Reading a nanobody against a nucleotidyltransferase domain, one mutation at a time

The target is the polymerase beta nucleotidyltransferase domain-containing protein, and the binder is a nanobody, a single antibody domain that makes contact mainly through three loops, CDR1, CDR2 and CDR3. Residues are numbered sequentially along each chain as shown, not by an antibody scheme.

Target sequence: MELEKLPKSIQDELNIAKEIILTAGAKEIYIFGSIARGDYSDNSDIDLAIIGLEKSKFFHVYGELLEKLRHDIDVIGLDYDNEFSTELKKSGTLIRVA

Starting binder sequence: QVQLVESGGGLVQPGRSLRLSCAASGYTGRLHRMAWYRQAPGKQRELVASILSSGFSIYADSVKGRFTISRDNGKNTVYLQMNSLKPEDTAVYYCNVDFLDYWGQGTQVTVSS

Here is the predicted structure of the unmutated complex.
Amino acid sequence: MELEKLPKSIQDELNIAKEIILTAGAKEIYIFGSIARGDYSDNSDIDLAIIGLEKSKFFHVYGELLEKLRHDIDVIGLDYDNEFSTELKKSGTLIRVA
Amino acid sequence: QVQLVESGGGLVQPGRSLRLSCAASGYTGRLHRMAWYRQAPGKQRELVASILSSGFSIYADSVKGRFTISRDNGKNTVYLQMNSLKPEDTAVYYCNVDFLDYWGQGTQVTVSS
Repeated sequence: MELEKLPKSIQDELNIAKEIILTAGAKEIYIFGSIARGDYSDNSDIDLAIIGLEKSKFFHVYGELLEKLRHDIDVIGLDYDNEFSTELKKSGTLIRVA
Repeated sequence: QVQLVESGGGLVQPGRSLRLSCAASGYTGRLHRMAWYRQAPGKQRELVASILSSGFSIYADSVKGRFTISRDNGKNTVYLQMNSLKPEDTAVYYCNVDFLDYWGQGTQVTVSS
């Protein structure tokens, strides 16, 4: 996927999200969902998967993303061993963005 | 105080449908994850379906194609549409939010001829 072909509104939002997530100590950030599949519009949800963020910081980061971003978002800890991380590792399309 | 109230269960014949609801109260803001679990007599509680605020949904293999999870973020309410019910779906159904170890009384679903 060529990230520079995404709508500017999504690119700007991804840059904000990367700064928040990396500042909190995460090591890797991926997109998944409709954007990762190439099935997106200017108003598409931004779905993020994160590696290396301490679980104790997750809800603070999630709350900050909800506050700062205008798009609807979801966040999954890929290394948290839950049903979402298991499914994404098994069958999800992930595109690294940080 | 957080409260979870499950409803919609009942006794139905195989092949019929039920729709379960769970209202979560005592939260401010948007819940991240909502889920349905079930527990049959003599069995461990198992995940049936799970959904994130964006609508990203996960289903147990045994219910795929028959059950649909959905949510209303404005009401902090999660739903389970259960179609083509089978006797093996008989269980007490529980909702759960944000992976918390907090459970309501559940709602009984019994599928029997």

Everything here is computed, not measured: models generate the complexes, and the predicted effects on binding come from scoring those modelled interfaces. Whether any of these nanobodies binds in reality is unknown.

In the starting model, the binder sits across a patch with two characters. One is greasy and aromatic: target F58, F59 and Y62 on one helix, F84 and L88 on another, with I76 on a strand and F32 in a loop nearby. The other is acidic: target D45, D47, D72, D74, E83 and E87. CDR1 places H32 on F58, F59 and Y62, and its side chain hydrogen-bonds to the backbone of V75. R33 next door forms a salt bridge with E83. CDR2 does much of the work: S50 bonds to E83, L52 packs between D74, I76 and F84, S53 and S54 bond to D74, F56 reaches F32, I76, F84 and L88, and I58 lies on E83, F84 and E87. From CDR3, D98 touches F59 and F99 covers N82, E83 and F84. The framework residue L47 also leans on E83.

Each candidate below changes the incumbent, the best design so far. Before reading an answer, try to predict it from the contacts.

Q: If we swap in the H32→I + L52→V + D98→Y variant, does the binder hold onto the target any differently?
A: Yes, it is predicted to lose hold, by a large margin, so the incumbent stays the starting design. H32 gives up its aromatic neighbours and its bond to V75, L52 its place by D74, I76 and F84, and D98 its touch on F59. The model finds no dependable placement for the replacements. With three mutations together, the blame can't be assigned.

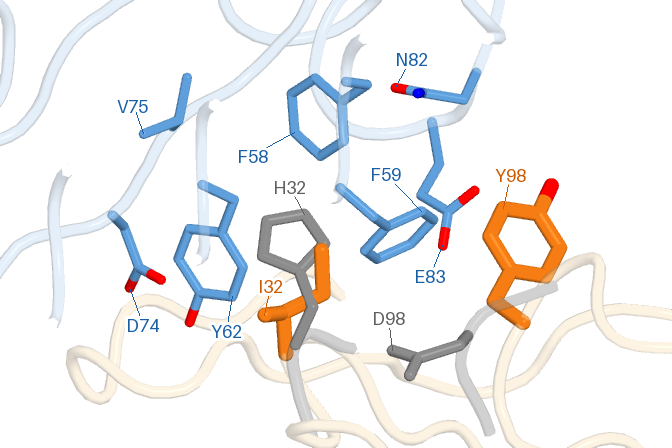
Close-up of H32→I and D98→Y, laid onto the earlier design's pose, with the old side chain in gray, the new one in orange and target residues, including F58, F59, Y62 and V75, in blue. Throughout, dashed lines are the polar contacts of just the one model drawn; the text counts only contacts that most of the models share.

Q: Does the L52→T variant enhance binding of the binder to the target?
A: No, it is predicted to reduce binding greatly, and the incumbent is unchanged. This time the mutation stands alone. L52 in CDR2 packs on target D74, I76 and F84, and T52 has no reliably modelled contacts in its place. A likely reason is that threonine is smaller and more polar than leucine, so it offers less to I76 and F84.

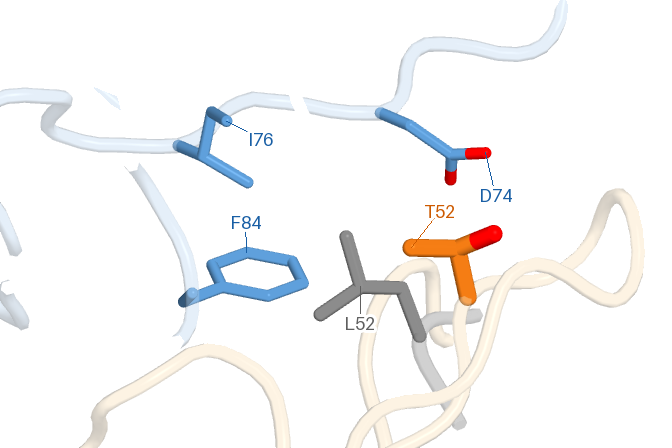
Close-up of L52→T in CDR2, with target D74, I76 and F84.

Q: Would you be able to tell me whether H32→L + S54→T damages the interface between this binder and the target?
A: No, it likely benefits binding: the predicted gain is clear, and both mutations are carried forward. L32 packs on F58, Y62 and D74, giving up H32's contact with F59 and its bond to V75. T54 keeps the bonds to D74, adds one to D47, and packs on D45, D72, I73 and D74. The extra methyl group of threonine may help it fill that spot, though the pair isn't separated, so neither mutation earns the credit alone.

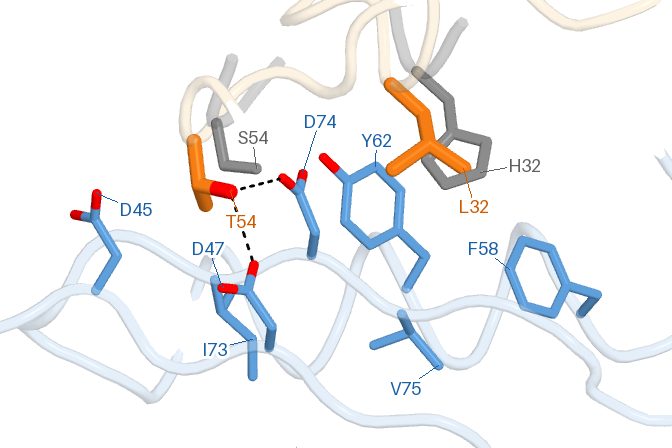
Close-up of H32→L and S54→T, with target residues including D47, F58, Y62, D74 and V75.

Q: Should I prioritize S53→L + I58→T + F99→L when choosing which binders to make?
A: No, deprioritize it; predicted binding falls sharply, and the incumbent keeps S53, I58 and F99. Before the change, S53 bonds to D74, I58 packs on E83, F84 and E87, and F99 packs on N82 and F84. Afterwards none of the three new residues has a trustworthy modelled position. The trio alone doesn't show which mutation does the harm.

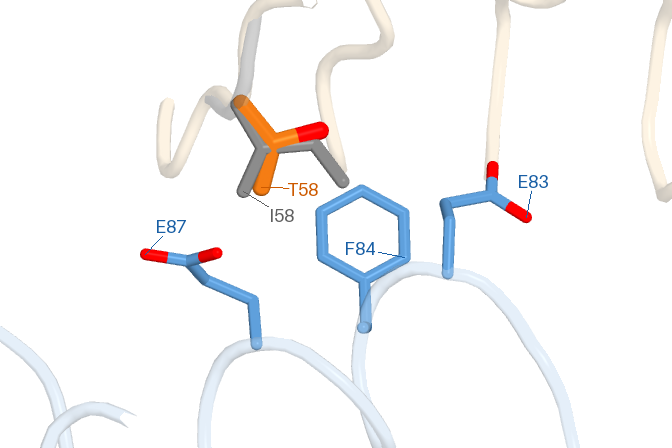
Close-up of I58→T, laid onto the earlier design's pose, with target E83, F84 and E87.

Q: Is L32→F + R33→E likely to strengthen binding?
A: No, it probably weakens it, and the predicted drop is large. The incumbent retains L32, on F58, Y62 and D74, and R33, in its salt bridge with E83. Neither replacement is modelled with any certainty. Putting a glutamate where an arginine faces target E83 swaps attraction for likely repulsion, which may contribute, but L32→F changes at the same time.

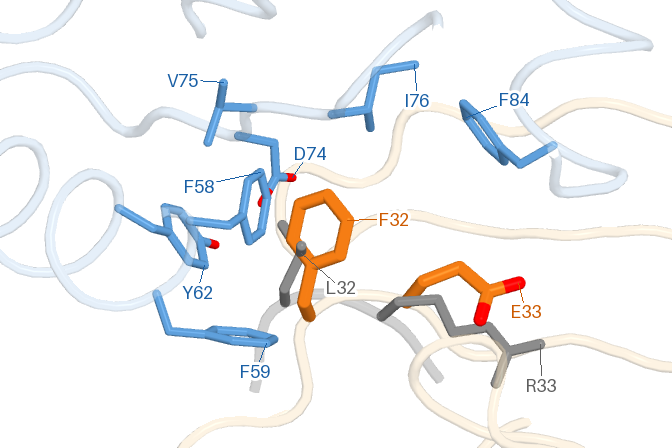
Close-up of L32→F and R33→E, with target residues including F58, F59, Y62 and F84.

Q: Could you possibly give me your verdict on F56→W: a help, a hindrance, or neither for binding the target?
A: A help, by prediction, and a clear one; W56 joins the incumbent. F56 in CDR2 packs on target F32, G33 and F84. W56 keeps F32 and F84, lets go of G33, and picks up E87 and L88. The larger aromatic surface plausibly suits this greasy area. Nearby, S53 gains a bond to the backbone of I73, while R33 loses its packing on F84 and L52 its touches on F32 and I76.

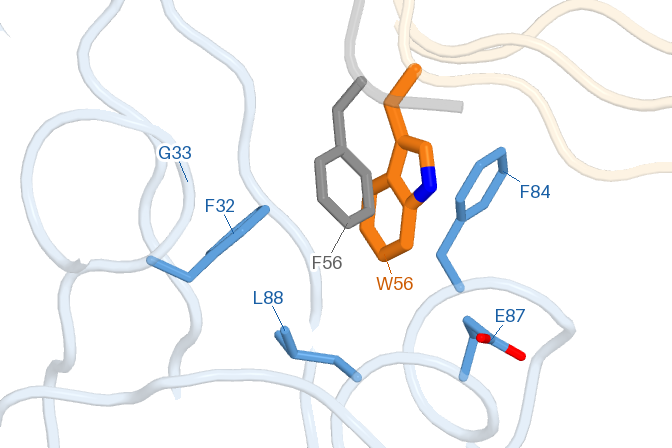
Close-up of F56→W in CDR2, with target F32, G33, F84, E87 and L88.

Q: If we swap in the R33→L + T54→S + W56→Y variant, does the binder hold onto the target any differently?
A: Yes, it is expected to lose hold, and by a lot. The incumbent keeps R33 with its salt bridge to E83, T54 with its bonds to D74, and W56 on F32, F84, E87 and L88. In the candidate, all three positions lose any clear placement. Each mutation touches a working contact, so this result can't say which one matters most.

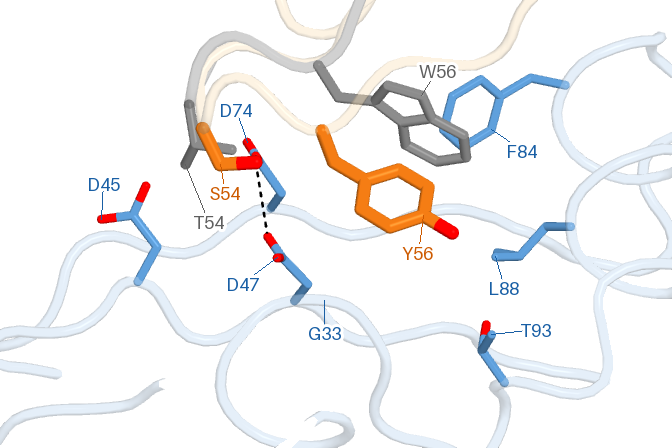
Close-up of T54→S and W56→Y, with target residues including D45, D47, D74, F84 and L88.

Q: Does the L31→K variant enhance binding of the binder to the target?
A: No, it is predicted to reduce binding, again by a large amount, so L31 stays in the incumbent. This is a surprise if you look only at contacts: L31 in CDR1 merely grazes target Y62, and the acidic surroundings might seem to welcome a lysine. K31 has no dependable modelled position, and the contacts don't explain the size of the fall.

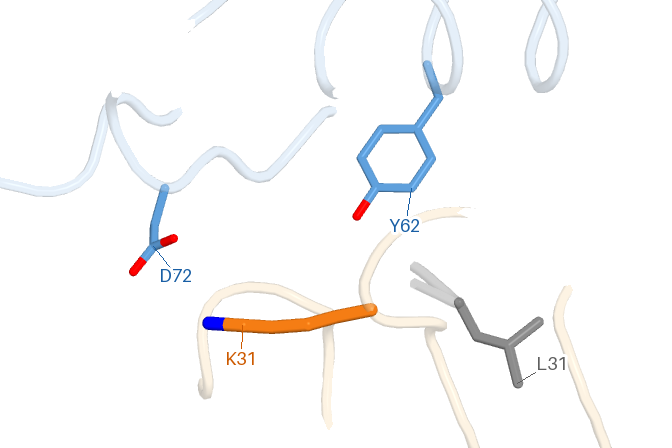
Close-up of L31→K in CDR1, laid onto the earlier design's pose, with target Y62 and D72.

Q: Would you be able to tell me whether I51→F + L52→W damages the interface between this binder and the target?
A: Yes, binding likely suffers, with a large predicted loss; the incumbent remains as it is. I51 makes only a light touch on F84, while L52 packs on D74 and F84. In the candidate the whole pose shifts and neither new aromatic keeps a lasting contact with the target. L32 loses Y62 and D74, and S50 loses its packing on E83. Two bulky side chains side by side may be too much for the original fit, but their effects aren't separated.

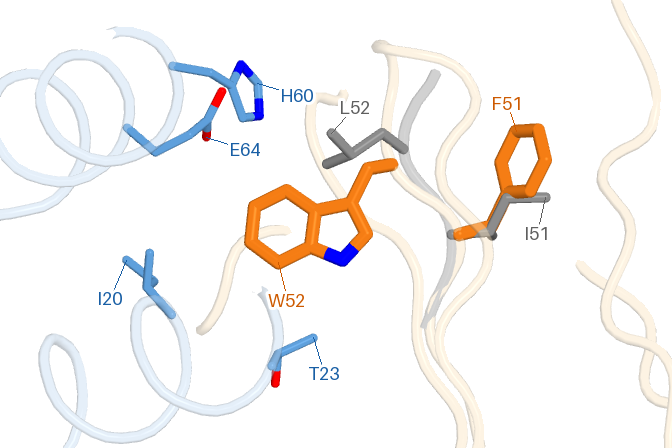
Close-up of I51→F and L52→W, with the old binder laid onto the new pose and target I20, T23, H60 and E64 drawn.

Q: Should I prioritize R33→Y when choosing which binders to make?
A: No particular reason; predicted binding is about unchanged, and the incumbent keeps R33. The arginine's salt bridge with E83 gives way to a hydrogen bond from Y33 to the same residue, plus packing on E83 and F84. S50 loses its packing on E83. Tyrosine probably makes up for the missing charge by combining a polar group with an aromatic ring.

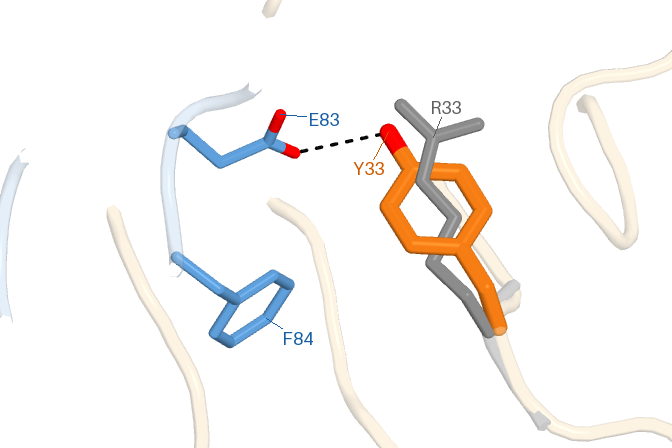
Close-up of R33→Y in CDR1, with target E83 and F84.

Q: Is L31→M + D98→V likely to strengthen binding?
A: No, it probably weakens it, with a steep predicted decline. The incumbent holds on to L31, which brushes Y62, and D98, which packs on F59 from CDR3. Neither M31 nor V98 settles into a position the model can support. These are small contacts to lose for so large an effect, so the contacts leave the result unexplained, and the pair hides which mutation counts.

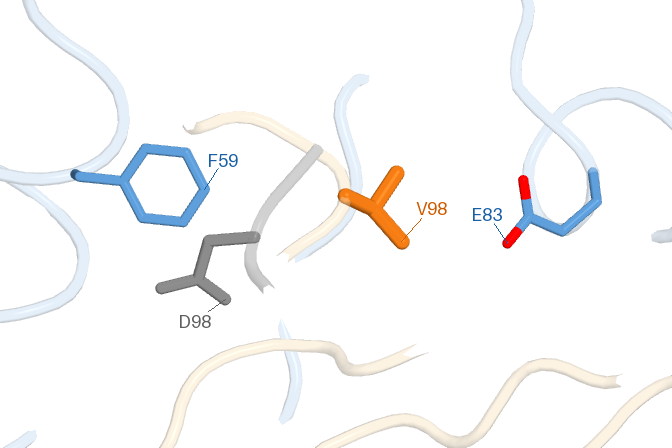
Close-up of D98→V in CDR3, laid onto the earlier design's pose, with target F59 and E83.

Q: Could you possibly give me your verdict on R33→L: a help, a hindrance, or neither for binding the target?
A: A hindrance, and a large one by prediction; R33 stays. Here the mutation is isolated, and it alone is enough to cause a big loss. Leucine can form neither the salt bridge that R33 makes with E83 nor the hydrogen bond that Y33 makes, which probably explains why tyrosine is tolerated here and leucine isn't.

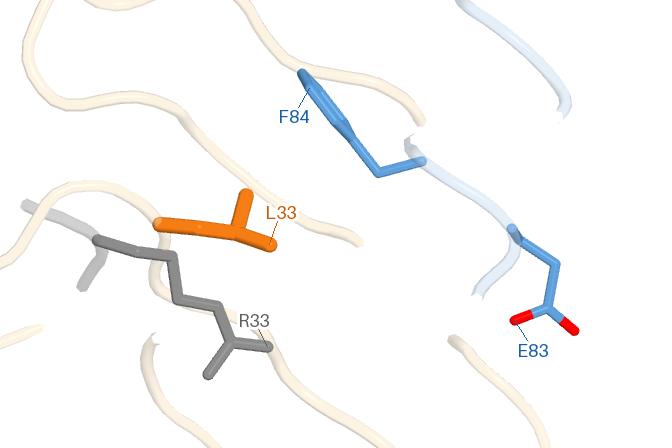
Close-up of R33→L in CDR1, with target E83 and F84.

Q: If we swap in the F99→L variant, does the binder hold onto the target any differently?
A: Yes, it is predicted to lose hold markedly, so the incumbent keeps F99. F99 in CDR3 packs on target N82. L99 leaves N82 and lies on F58 and Y80 instead, while R33 gains packing on F84 and L32 loses F59. New greasy contacts don't rescue the candidate. Losing the aromatic ring may matter, but the contact changes alone don't settle it.

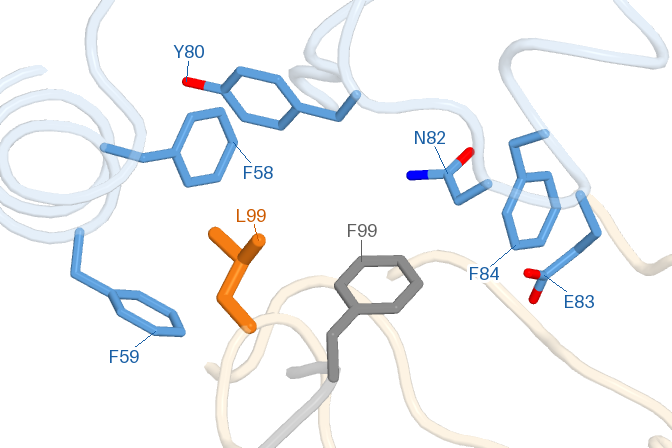
Close-up of F99→L in CDR3, with target residues including F58, Y80, N82 and E83.

Q: Does the L52→S variant enhance binding of the binder to the target?
A: No, it is predicted to reduce binding heavily, and L52 remains in the incumbent. L52 packs on D74 and F84; S52 has no clear place in the model. As with threonine, the likely trouble is a small polar side chain where a larger greasy one has been sitting.

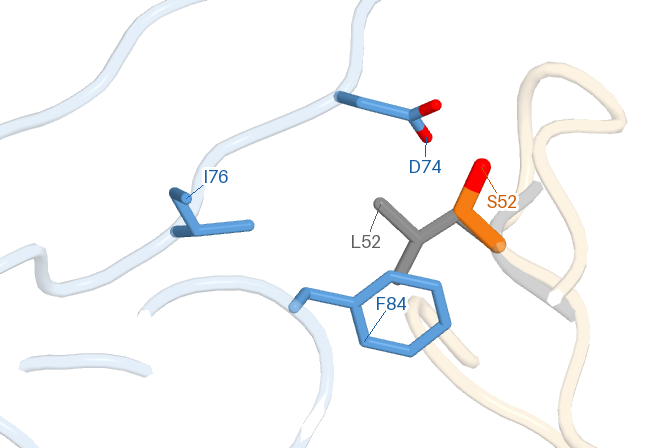
Close-up of L52→S in CDR2, laid onto the earlier design's pose, with target D74, I76 and F84.

Q: Would you be able to tell me whether L52→I + T54→Y damages the interface between this binder and the target?
A: Yes, binding likely suffers, and the predicted damage is large. The incumbent keeps L52 on D74 and F84, and T54 among D45, D72, I73 and D74. Both replacements lack a convincing position. Tyrosine is much bulkier than threonine and may not fit that spot, but isoleucine arrives with it, so the cause stays open.

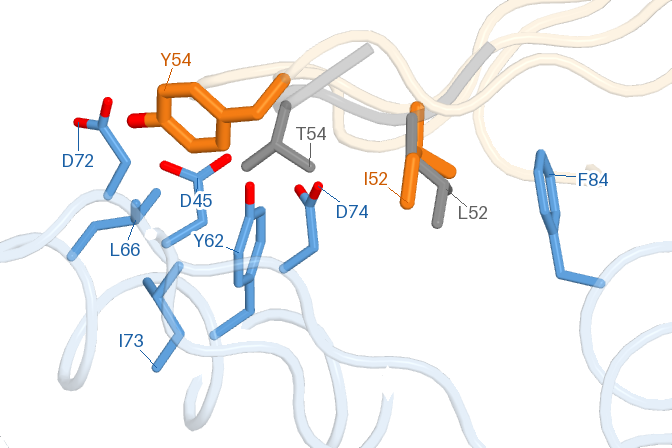
Close-up of L52→I and T54→Y, with target residues including D45, D72, I73, D74 and F84.

Q: Should I prioritize L32→Y + S50→I + F99→Y when choosing which binders to make?
A: No, deprioritize it; predicted binding falls a long way, and the incumbent is untouched. L32 packs on F58, F59, Y62 and D74, S50 bonds to E83 and packs on E83 and F84, and F99 packs on N82. None of the new side chains is placed with assurance. Isoleucine can't replace the hydrogen bond of S50's side chain, a possible factor, though three changes share the result.

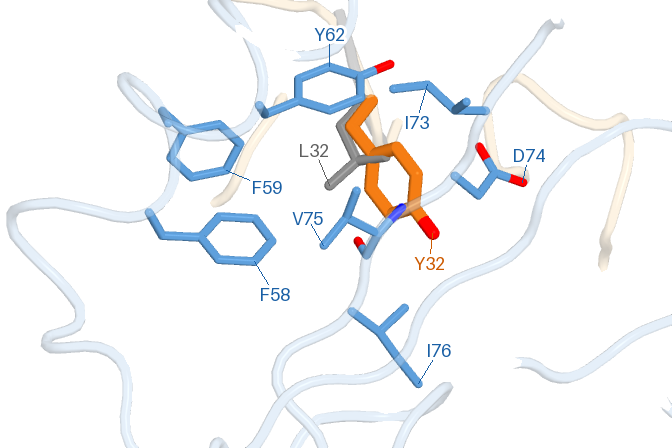
Close-up of L32→Y in CDR1, laid onto the earlier design's pose, with target residues including F58, F59, Y62 and D74.

Q: Is L31→V + S53→L + F99→Y likely to strengthen binding?
A: Yes, likely: the predicted improvement is clear, and all three mutations enter the incumbent. Y99 keeps the packing on N82, adds packing on E83, and hydrogen-bonds to both, so a polar group on an aromatic ring probably helps here. L53 gives up the side-chain bonds of S53 but packs on D72 and keeps the backbone bond to D74. V31 has no lasting contact, and L32 loses D74. The three aren't tested apart, so the credit is shared.

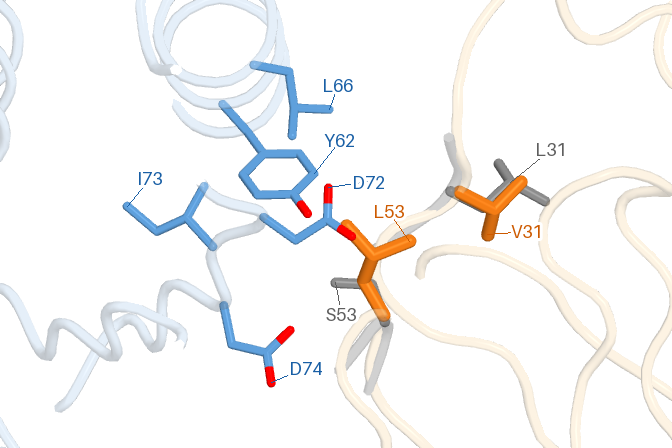
Close-up of L31→V and S53→L, with target Y62, L66, D72, I73 and D74.

Q: Could you possibly give me your verdict on L32→V + I58→F: a help, a hindrance, or neither for binding the target?
A: A hindrance, with a large predicted loss, so L32 and I58 stay. V32 still packs on target F59 and Y62 but loses F58, perhaps because valine is shorter than leucine. The binder's new F58 keeps E83 and F84 but loses E87. Elsewhere, the salt bridge from R30 to D72 disappears, as does L53's packing on D72. The two mutations can't be told apart.

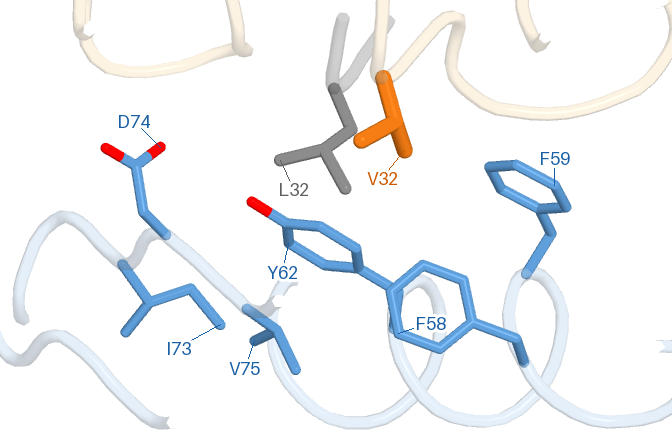
Close-up of L32→V in CDR1, with target residues including F58, F59, Y62 and D74.

The overall best is therefore the incumbent that carries L31→V, H32→L, S53→L, S54→T, F56→W and F99→Y. It is predicted to bind far better than the starting design, and its modelled interface is a confident one.

Final binder sequence: QVQLVESGGGLVQPGRSLRLSCAASGYTGRVLRMAWYRQAPGKQRELVASILLTGWSIYADSVKGRFTISRDNGKNTVYLQMNSLKPEDTAVYYCNVDYLDYWGQGTQVTVSS

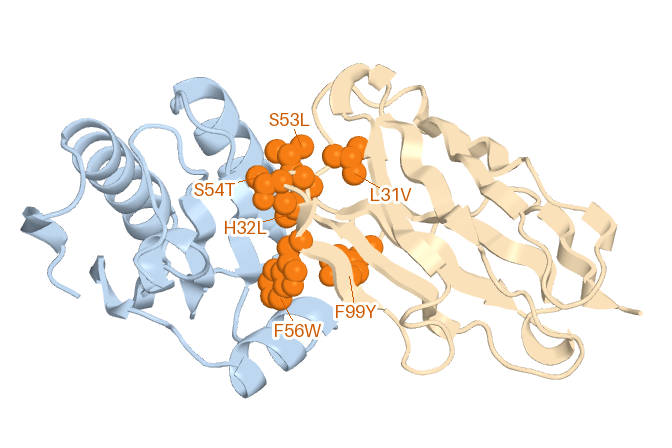
The whole final complex, with the target in pale blue, the binder in pale orange and the side chains that differ from the start shown as orange spheres.

What does this target want from a binder? The predictions favor greasy side chains over its greasy patches and polar or positive partners for its acids.

At position 52, keep leucine. Threonine and serine each cause a large predicted loss alone, and valine, isoleucine and tryptophan appear only in combinations that fail. At position 56, a large aromatic is favored: tryptophan improves on phenylalanine by itself, over target F32, F84, E87 and L88. At position 33, facing E83, choose arginine or tyrosine, which score about alike, and avoid leucine. Glutamate is a poor bet too, though it is tried only alongside another change.

At position 99, keep an aromatic. Leucine fails alone, while tyrosine, bonding to N82 and E83, belongs to a successful trio and also to an unsuccessful one, so its own share is uncertain. At position 54, threonine among D45, D72, I73 and D74 looks favorable, and at position 32, leucine on F58, F59 and Y62 does too, but they arrive together. Leucine at 53 and valine at 31 also come in company; lysine at 31 is best avoided.

Positions 50, 58 and 98 are altered only in failing combinations, so the cautious choice is to keep serine, isoleucine and aspartate there. R30, with its salt bridge to D72, and L47, on E83, are never mutated, and their contacts are a reason to leave them in place.